# Shaping a nanobody against a hydrogenase maturation protease

A phenylalanine, one of three clustered along a strand, marks this site on a hydrogenase maturation protease from an unclassified Actinomycetota bacterium. Close by lies a helix that runs almost to the end of the chain.

Target sequence, possibly a single domain: MRYLIGIGNYYGRDDSVGLRIAEHIGEAGLDRDFRAVDLGGNLLDLVHYLDAESEAVLIVDSARMGLAPSEFAFFTPEQVATRKQLAGLSTHEGDLMKVLEFAASLRDTLPPITILGIEPAELADEPGLSPQLEARFAEYVAAAVGFLTR

Starting nanobody: QVQLQESGGGLEQAGDSLRLSCAASGLTSDIYLMGWFRQAPGKEREFVAYINSNDGDTYYTNSVKGRFTISRDNAKNTVYLQMNSLKPEDTAVYYCARRDIDIVIDPGDTGLYWGQGTQVTVSS

All structures and binding effects here are computed, and none is measured. Numbering runs sequentially along each chain, not by an antibody scheme. Each step is compared with the parent, the best design so far.

## Step 1

The starting binder has no reliable pose, so the contacts of its Ile31, in CDR1, are unknown. Is asparagine in place of Ile31 tolerated?

Yes, and predicted affinity even improves. Asn31 rests against the target's Arg150, where a polar side chain may be more at home. This becomes the parent.

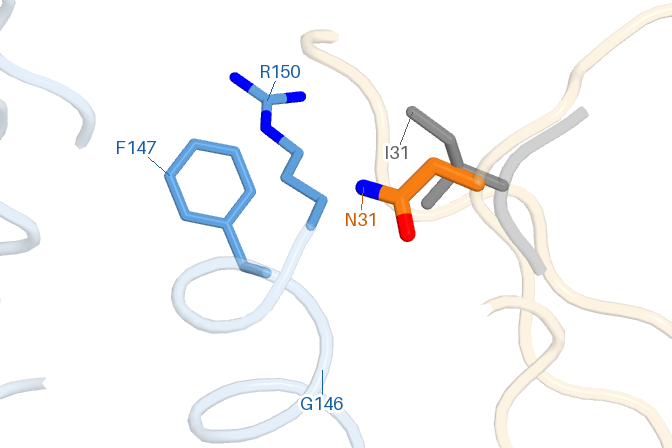
Asparagine (orange) in place of Ile31 (gray), with target Gly146, Phe147 and Arg150 (blue). Only one of the repeated predictions is pictured each time, with dashes for its possible hydrogen bonds; a bond that most other predictions lack is treated as absent in the text.

## Step 2

Arg99, in the binder's CDR3, forms salt bridges with target Glu71 and Glu139, lies against Phe72 and hydrogen-bonds to its backbone, all near the like-charged Arg136. Does lysine in place of Arg99 make a weaker binder?

Yes, a far weaker one in the prediction, with no dependable pose. Lysine keeps the charge, but probably cannot reach as many partners as arginine's broad guanidinium group.

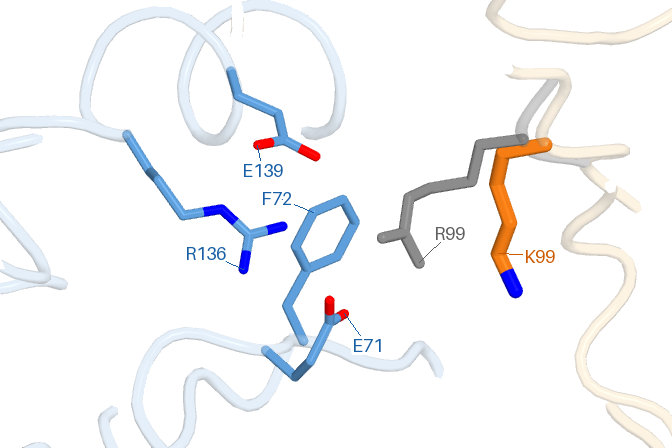
Lysine in place of Arg99, laid onto the parent's pose, with target Glu71, Phe72 and Glu139.

## Step 3

The binder's Tyr59, in CDR2, touches target Ala142 and Val145, while Arg99 bridges the two glutamates. Does arginine in place of Tyr59, together with lysine in place of Arg99, affect binding?

It seems to: predicted binding weakens sharply and the pose becomes uncertain. The lysine does this alone, so Arg59 cannot be judged, except that it offers no rescue.

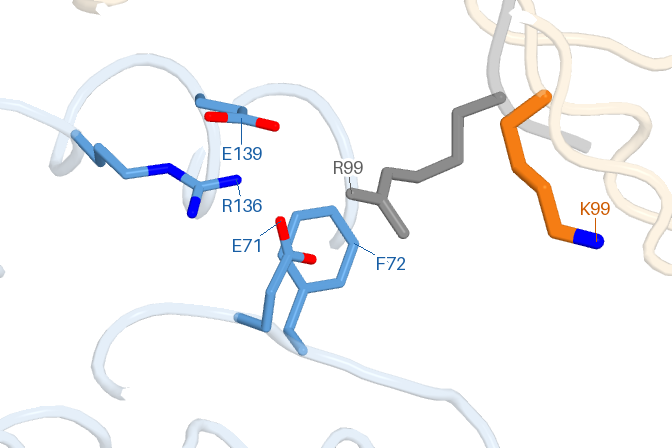
Lysine in place of Arg99, overlaid on the parent's pose, with target Glu71, Phe72 and Glu139.

## Step 4

Ile101, in the binder's CDR3, sits against target Phe74 and Gly146. Is leucine in place of Ile101 tolerated without loss of affinity?

Yes, and computed affinity rises, making this the parent. Leu101 keeps both contacts and adds the target's Ala143; branching farther from the backbone may fit better between strand and helix. Binder Asn31 now hydrogen-bonds to the target's Gly146 backbone, and binder Ile103 and Val104 reach Phe75 and Ala73. Binder Tyr59 loses target Val145, and binder Asp102 its salt bridge to Arg150.

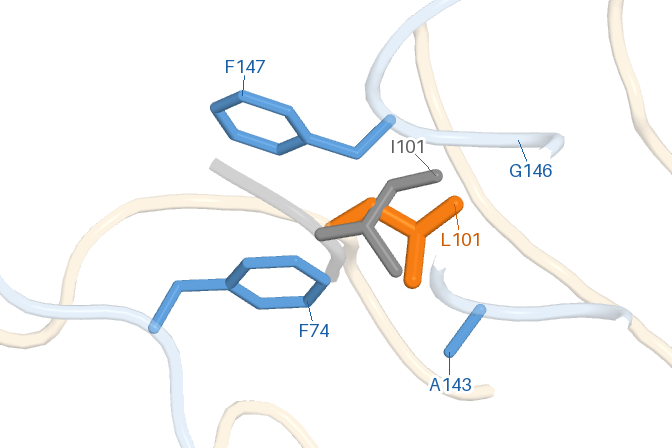
Leucine in place of Ile101, with target Phe74, Ala143 and Gly146.

## Step 5

The binder's Val104, in CDR3, touches target Ala73, and its backbone hydrogen-bonds to Gln79 and to the Phe74 backbone. Might proline in place of Val104 weaken the binder?

Yes, greatly, by the prediction, and no convincing pose remains. Proline has no amide hydrogen and restricts the backbone, which likely disrupts pairing with the target's strand.

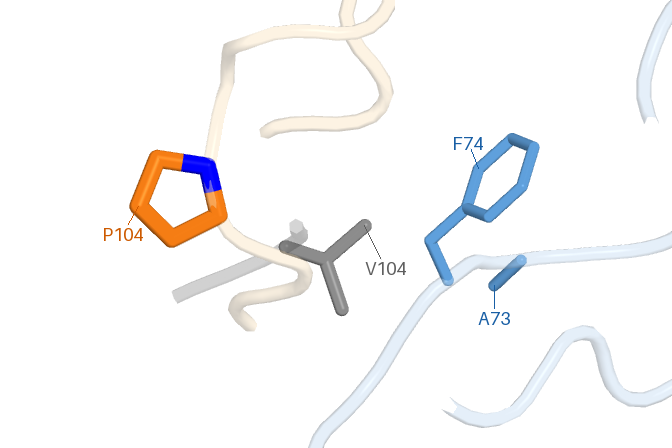
Proline in place of Val104, laid onto the parent's pose, with target Ala73 and Phe74.

## Step 6

Tyr50, in the binder's CDR2, leans on target Glu139. Does lysine in place of Tyr50 change how it binds?

It appears to: modelled binding falls steeply, leaving no trustworthy pose. Lysine might seem a natural partner for glutamate, but the ring's packing probably matters more, and binder Arg99 already pairs with that charge.

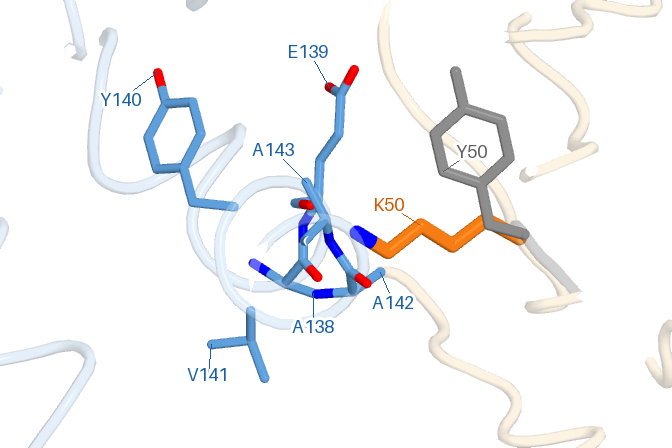
Lysine in place of Tyr50, overlaid on the parent's pose, with target residues Ala138 to Ala143.

## Step 7

The binder's Asn31 hydrogen-bonds to the backbone of target Gly146. Is the original isoleucine in place of Asn31 tolerated?

No, much predicted affinity is lost. Ile31 touches target Arg150 but cannot make that hydrogen bond, the likely cause. New hydrogen bonds from binder Asn54 to the Thr149 backbone, and from the binder's Ile105 backbone to Arg83, do not compensate.

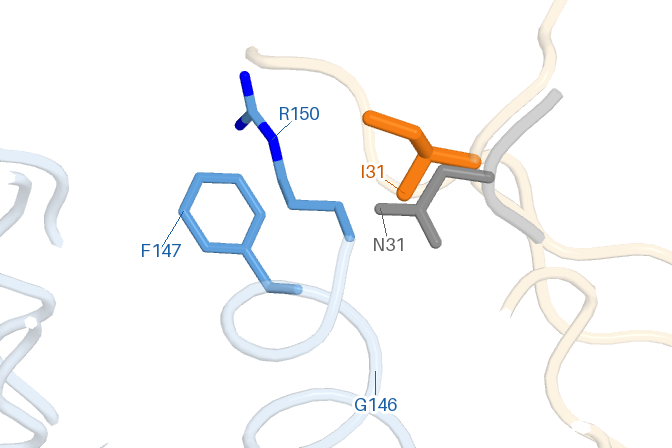
Isoleucine in place of Asn31, with target Gly146, Phe147 and Arg150.

## Step 8

In the binder's CDR2, Asn54 rests on target Arg150 and Asp55 forms a salt bridge with Arg32. Do lysine in place of Asn54 and serine in place of Asp55 make a weaker binder?

Not weaker; stronger, in fact, as modelled, and both are carried forward. Lys54 only grazes target Thr149 and Arg150, and Ser55 just brushes Thr149. These contacts do not explain the gain, and neither substitution can be credited alone.

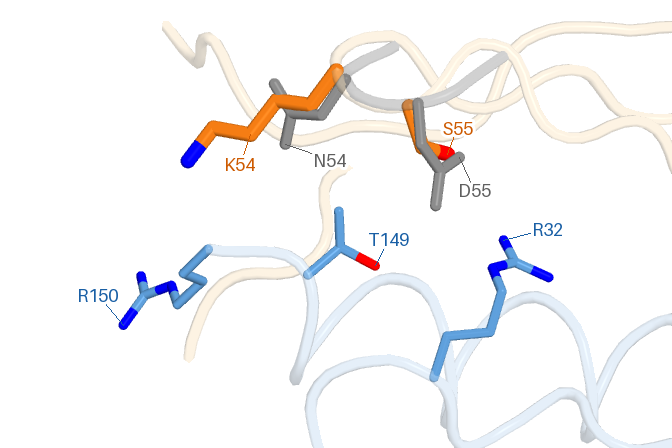
Lysine in place of Asn54 and serine in place of Asp55, with target Arg32, Thr149 and Arg150.

## Step 9

Ile103, in the binder's CDR3, lies across target Phe74, Phe75, Thr76 and Thr114. Does glycine in place of Ile103 affect binding?

It doesn't appear to: the prediction is about level, and the parent stays. Gly103 makes no lasting contact, and the target's Glu71, Ala143 and Phe74 backbone lose their links to binder Arg99, Leu101 and Val104. Binder Tyr50 gains target Ala142, and the binder's Ile105 backbone bonds to Gln79, but the contacts hardly explain the tie.

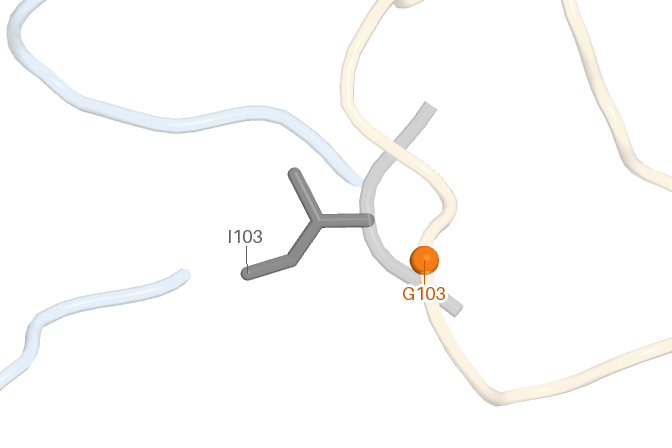
Glycine in place of Ile103, with the parent laid onto the new pose.

## Step 10

Leu33, in the binder's CDR1, covers target Ala142 and Ala143. Is proline in place of Leu33 tolerated?

No, computed affinity drops heavily and the pose is unresolved. Proline probably cannot reach across these small helix residues, and may also distort the binder's backbone.

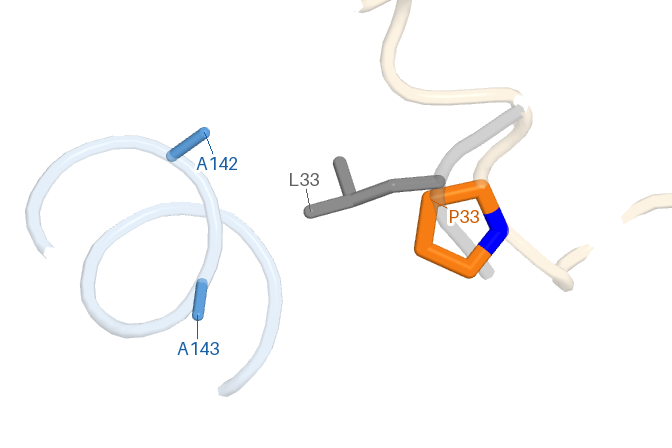
Proline in place of Leu33, laid onto the parent's pose, with target Ala142 and Ala143.

## Step 11

The binder's Leu101 nestles among target Phe74, Ala143 and Gly146. Would phenylalanine in place of Leu101 make a weaker binder?

Yes, a much weaker one is predicted, without a credible pose. A space that takes isoleucine and favors leucine may be too tight for a rigid ring.

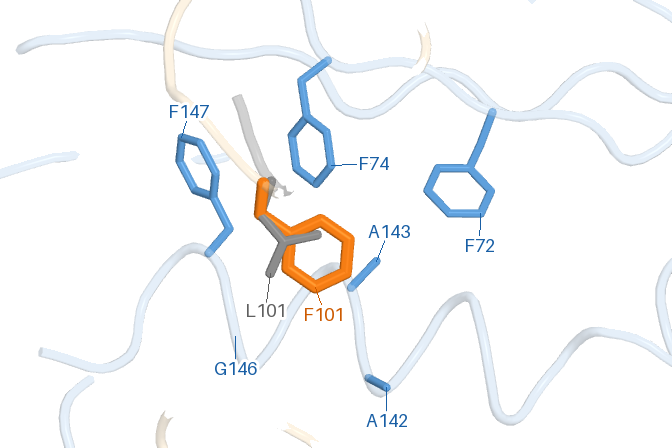
Phenylalanine in place of Leu101, with target Phe74, Ala143 and Gly146.

## Step 12

The binder's Tyr59 now lies on target Val141 and Ala142. Does aspartate in place of Tyr59 influence binding?

It seems to: expected binding weakens severely, and no firm pose emerges. A short, charged side chain is probably poor cover for this nonpolar stretch of helix.

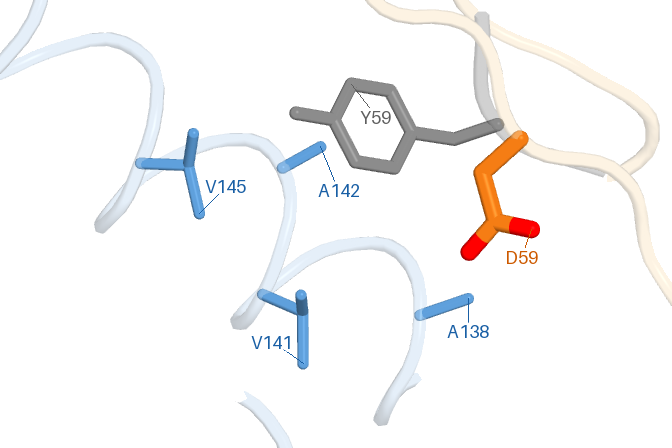
Aspartate in place of Tyr59, overlaid on the parent's pose, with target Val141 and Ala142.

## Step 13

The binder's Lys54 skims target Thr149 and Arg150. Is tyrosine in place of Lys54 tolerated without loss of affinity?

Yes, with predicted affinity essentially unchanged, so the parent stays. Tyr54 presses on both residues, while binder Asn31 gains target Arg150 and binder Pro107 gains Leu86. Extra contact at this edge apparently adds little.

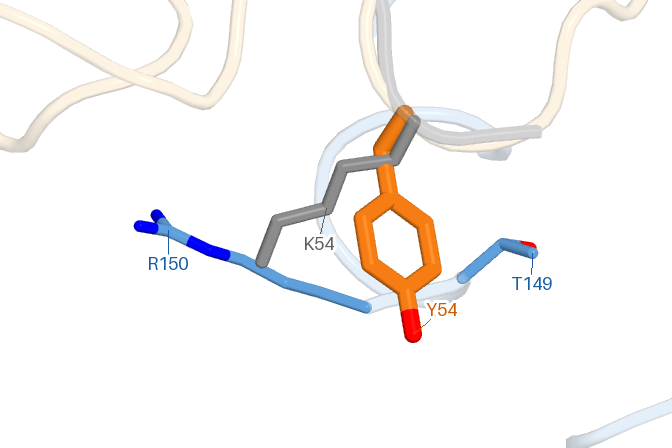
Tyrosine in place of Lys54, with target Thr149 and Arg150.

## Step 14

The ring of binder Tyr59 spans target Val141 and Ala142. Does leucine in place of Tyr59 weaken the binder?

Yes, considerably, in the model. Leu59 touches the target's Ala138 instead. Since aspartate also fares badly, the position probably needs the ring's reach and flat face, beyond simple hydrophobicity.

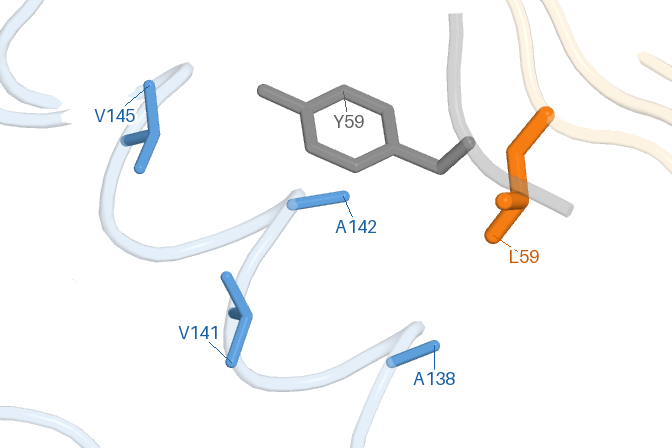
Leucine in place of Tyr59, with target Ala138, Val141 and Ala142.

## Step 15

The binder's Ser55 is only in glancing contact with target Thr149. Does glutamine in place of Ser55 affect binding?

It seems to: predicted binding weakens. Gln55 makes fuller contact with Thr149, so the contacts offer no clear reason for the loss.

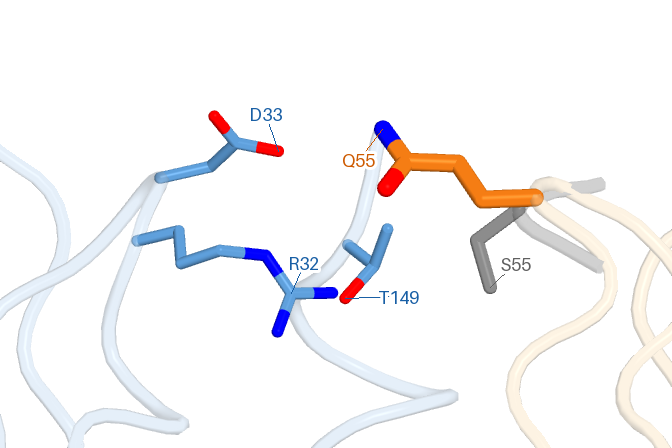
Glutamine in place of Ser55, with target Arg32, Asp33 and Thr149.

## Step 16

Binder Asn31 bonds to the target's Gly146 backbone, and binder Tyr59 covers Val141 and Ala142. Are leucine in place of Asn31 and serine in place of Tyr59 tolerated together?

No, modelled affinity falls a long way, with no reliable pose. Losing either the amide or the ring is costly in earlier steps, so both may contribute, though their shares cannot be separated.

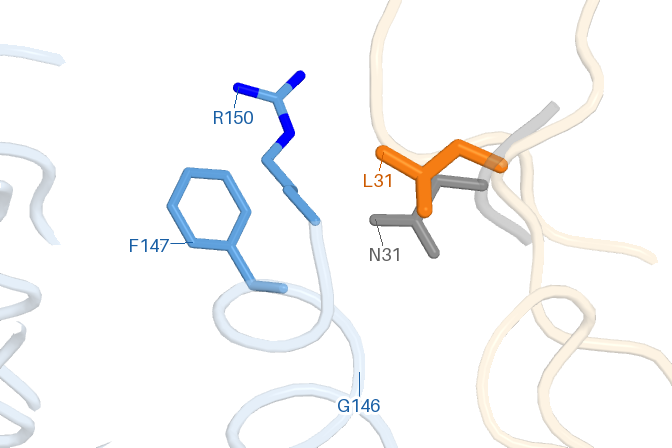
Leucine in place of Asn31, laid onto the parent's pose, with target Gly146, Phe147 and Arg150.

## Step 17

Pro107, in the binder's CDR3, touches target Arg83 and Gln85. Might isoleucine in place of Pro107 make a weaker binder?

Not weaker, just about equivalent in the prediction, and the parent is kept. Ile107 meets the target's nonpolar Met65, Leu67, Phe75 and Leu86 instead, perhaps trading one adequate resting place for another.

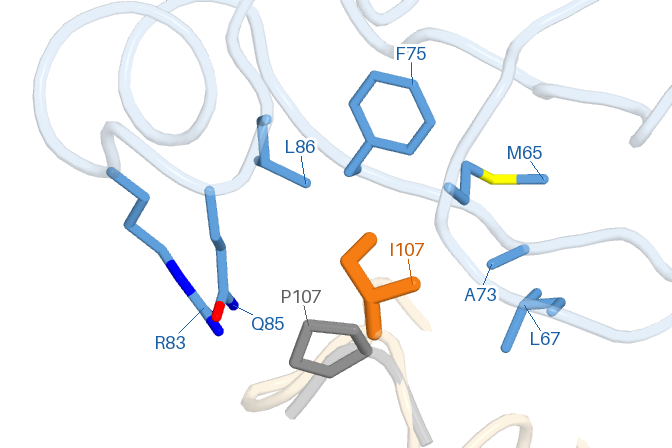
Isoleucine in place of Pro107, with target Met65, Leu67, Phe75 and Leu86.

## Step 18

The binder's Arg99 ties together target Glu71, Phe72 and Glu139. Does tyrosine in place of Arg99 alter binding?

It appears to: computed binding is far weaker and the pose is uncertain. Tyrosine cannot form salt bridges, and lysine's similar result suggests that arginine's shape matters along with its charge.

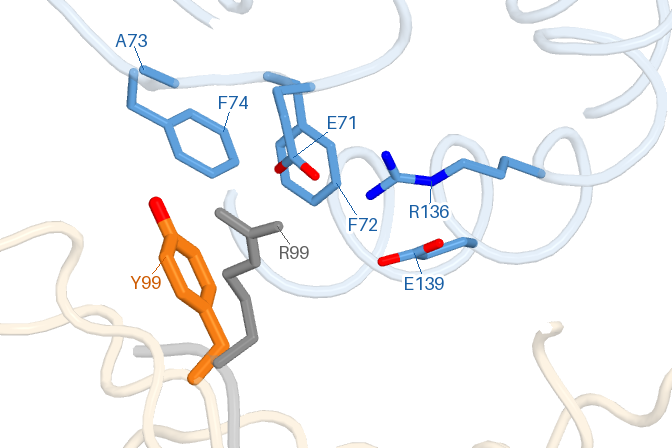
Tyrosine in place of Arg99, overlaid on the parent's pose, with target Glu71, Phe72 and Glu139.

## What does this target want from a binder?

The best design comes from step 8 and carries Asn31, Lys54, Ser55 and Leu101. It is predicted to bind far better than the start, with a moderately confident interface.

Its sequence: QVQLQESGGGLEQAGDSLRLSCAASGLTSDNYLMGWFRQAPGKEREFVAYINSKSGDTYYTNSVKGRFTISRDNAKNTVYLQMNSLKPEDTAVYYCARRDLDIVIDPGDTGLYWGQGTQVTVSS

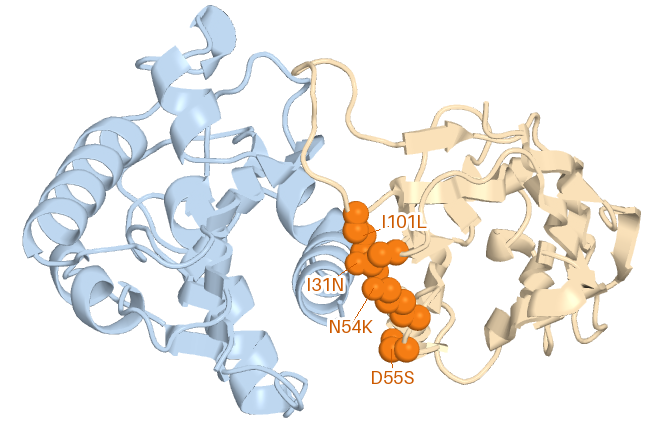
The whole complex, target pale blue and binder pale orange, with side chains that differ from the start as orange spheres.

The predictions favor arginine at binder position 99, between target Glu71 and Glu139, and leucine at 101, against target Phe74, Ala143 and Gly146. Along the target's helix they favor binder Asn31 for its hydrogen bond, Leu33 over the alanines, and tyrosine rings at 50 and 59. Binder position 104 seems to need a backbone free to pair with the target's strand.

Binder positions 54, 103 and 107 each accept a very different side chain with little predicted change, while 55 does better with serine than glutamine. The predictions argue against proline at 33 or 104, an aromatic ring at 101, isoleucine at 31, and the tested replacements for Tyr50, Tyr59 and Arg99. More contact alone does not reliably improve predicted binding here.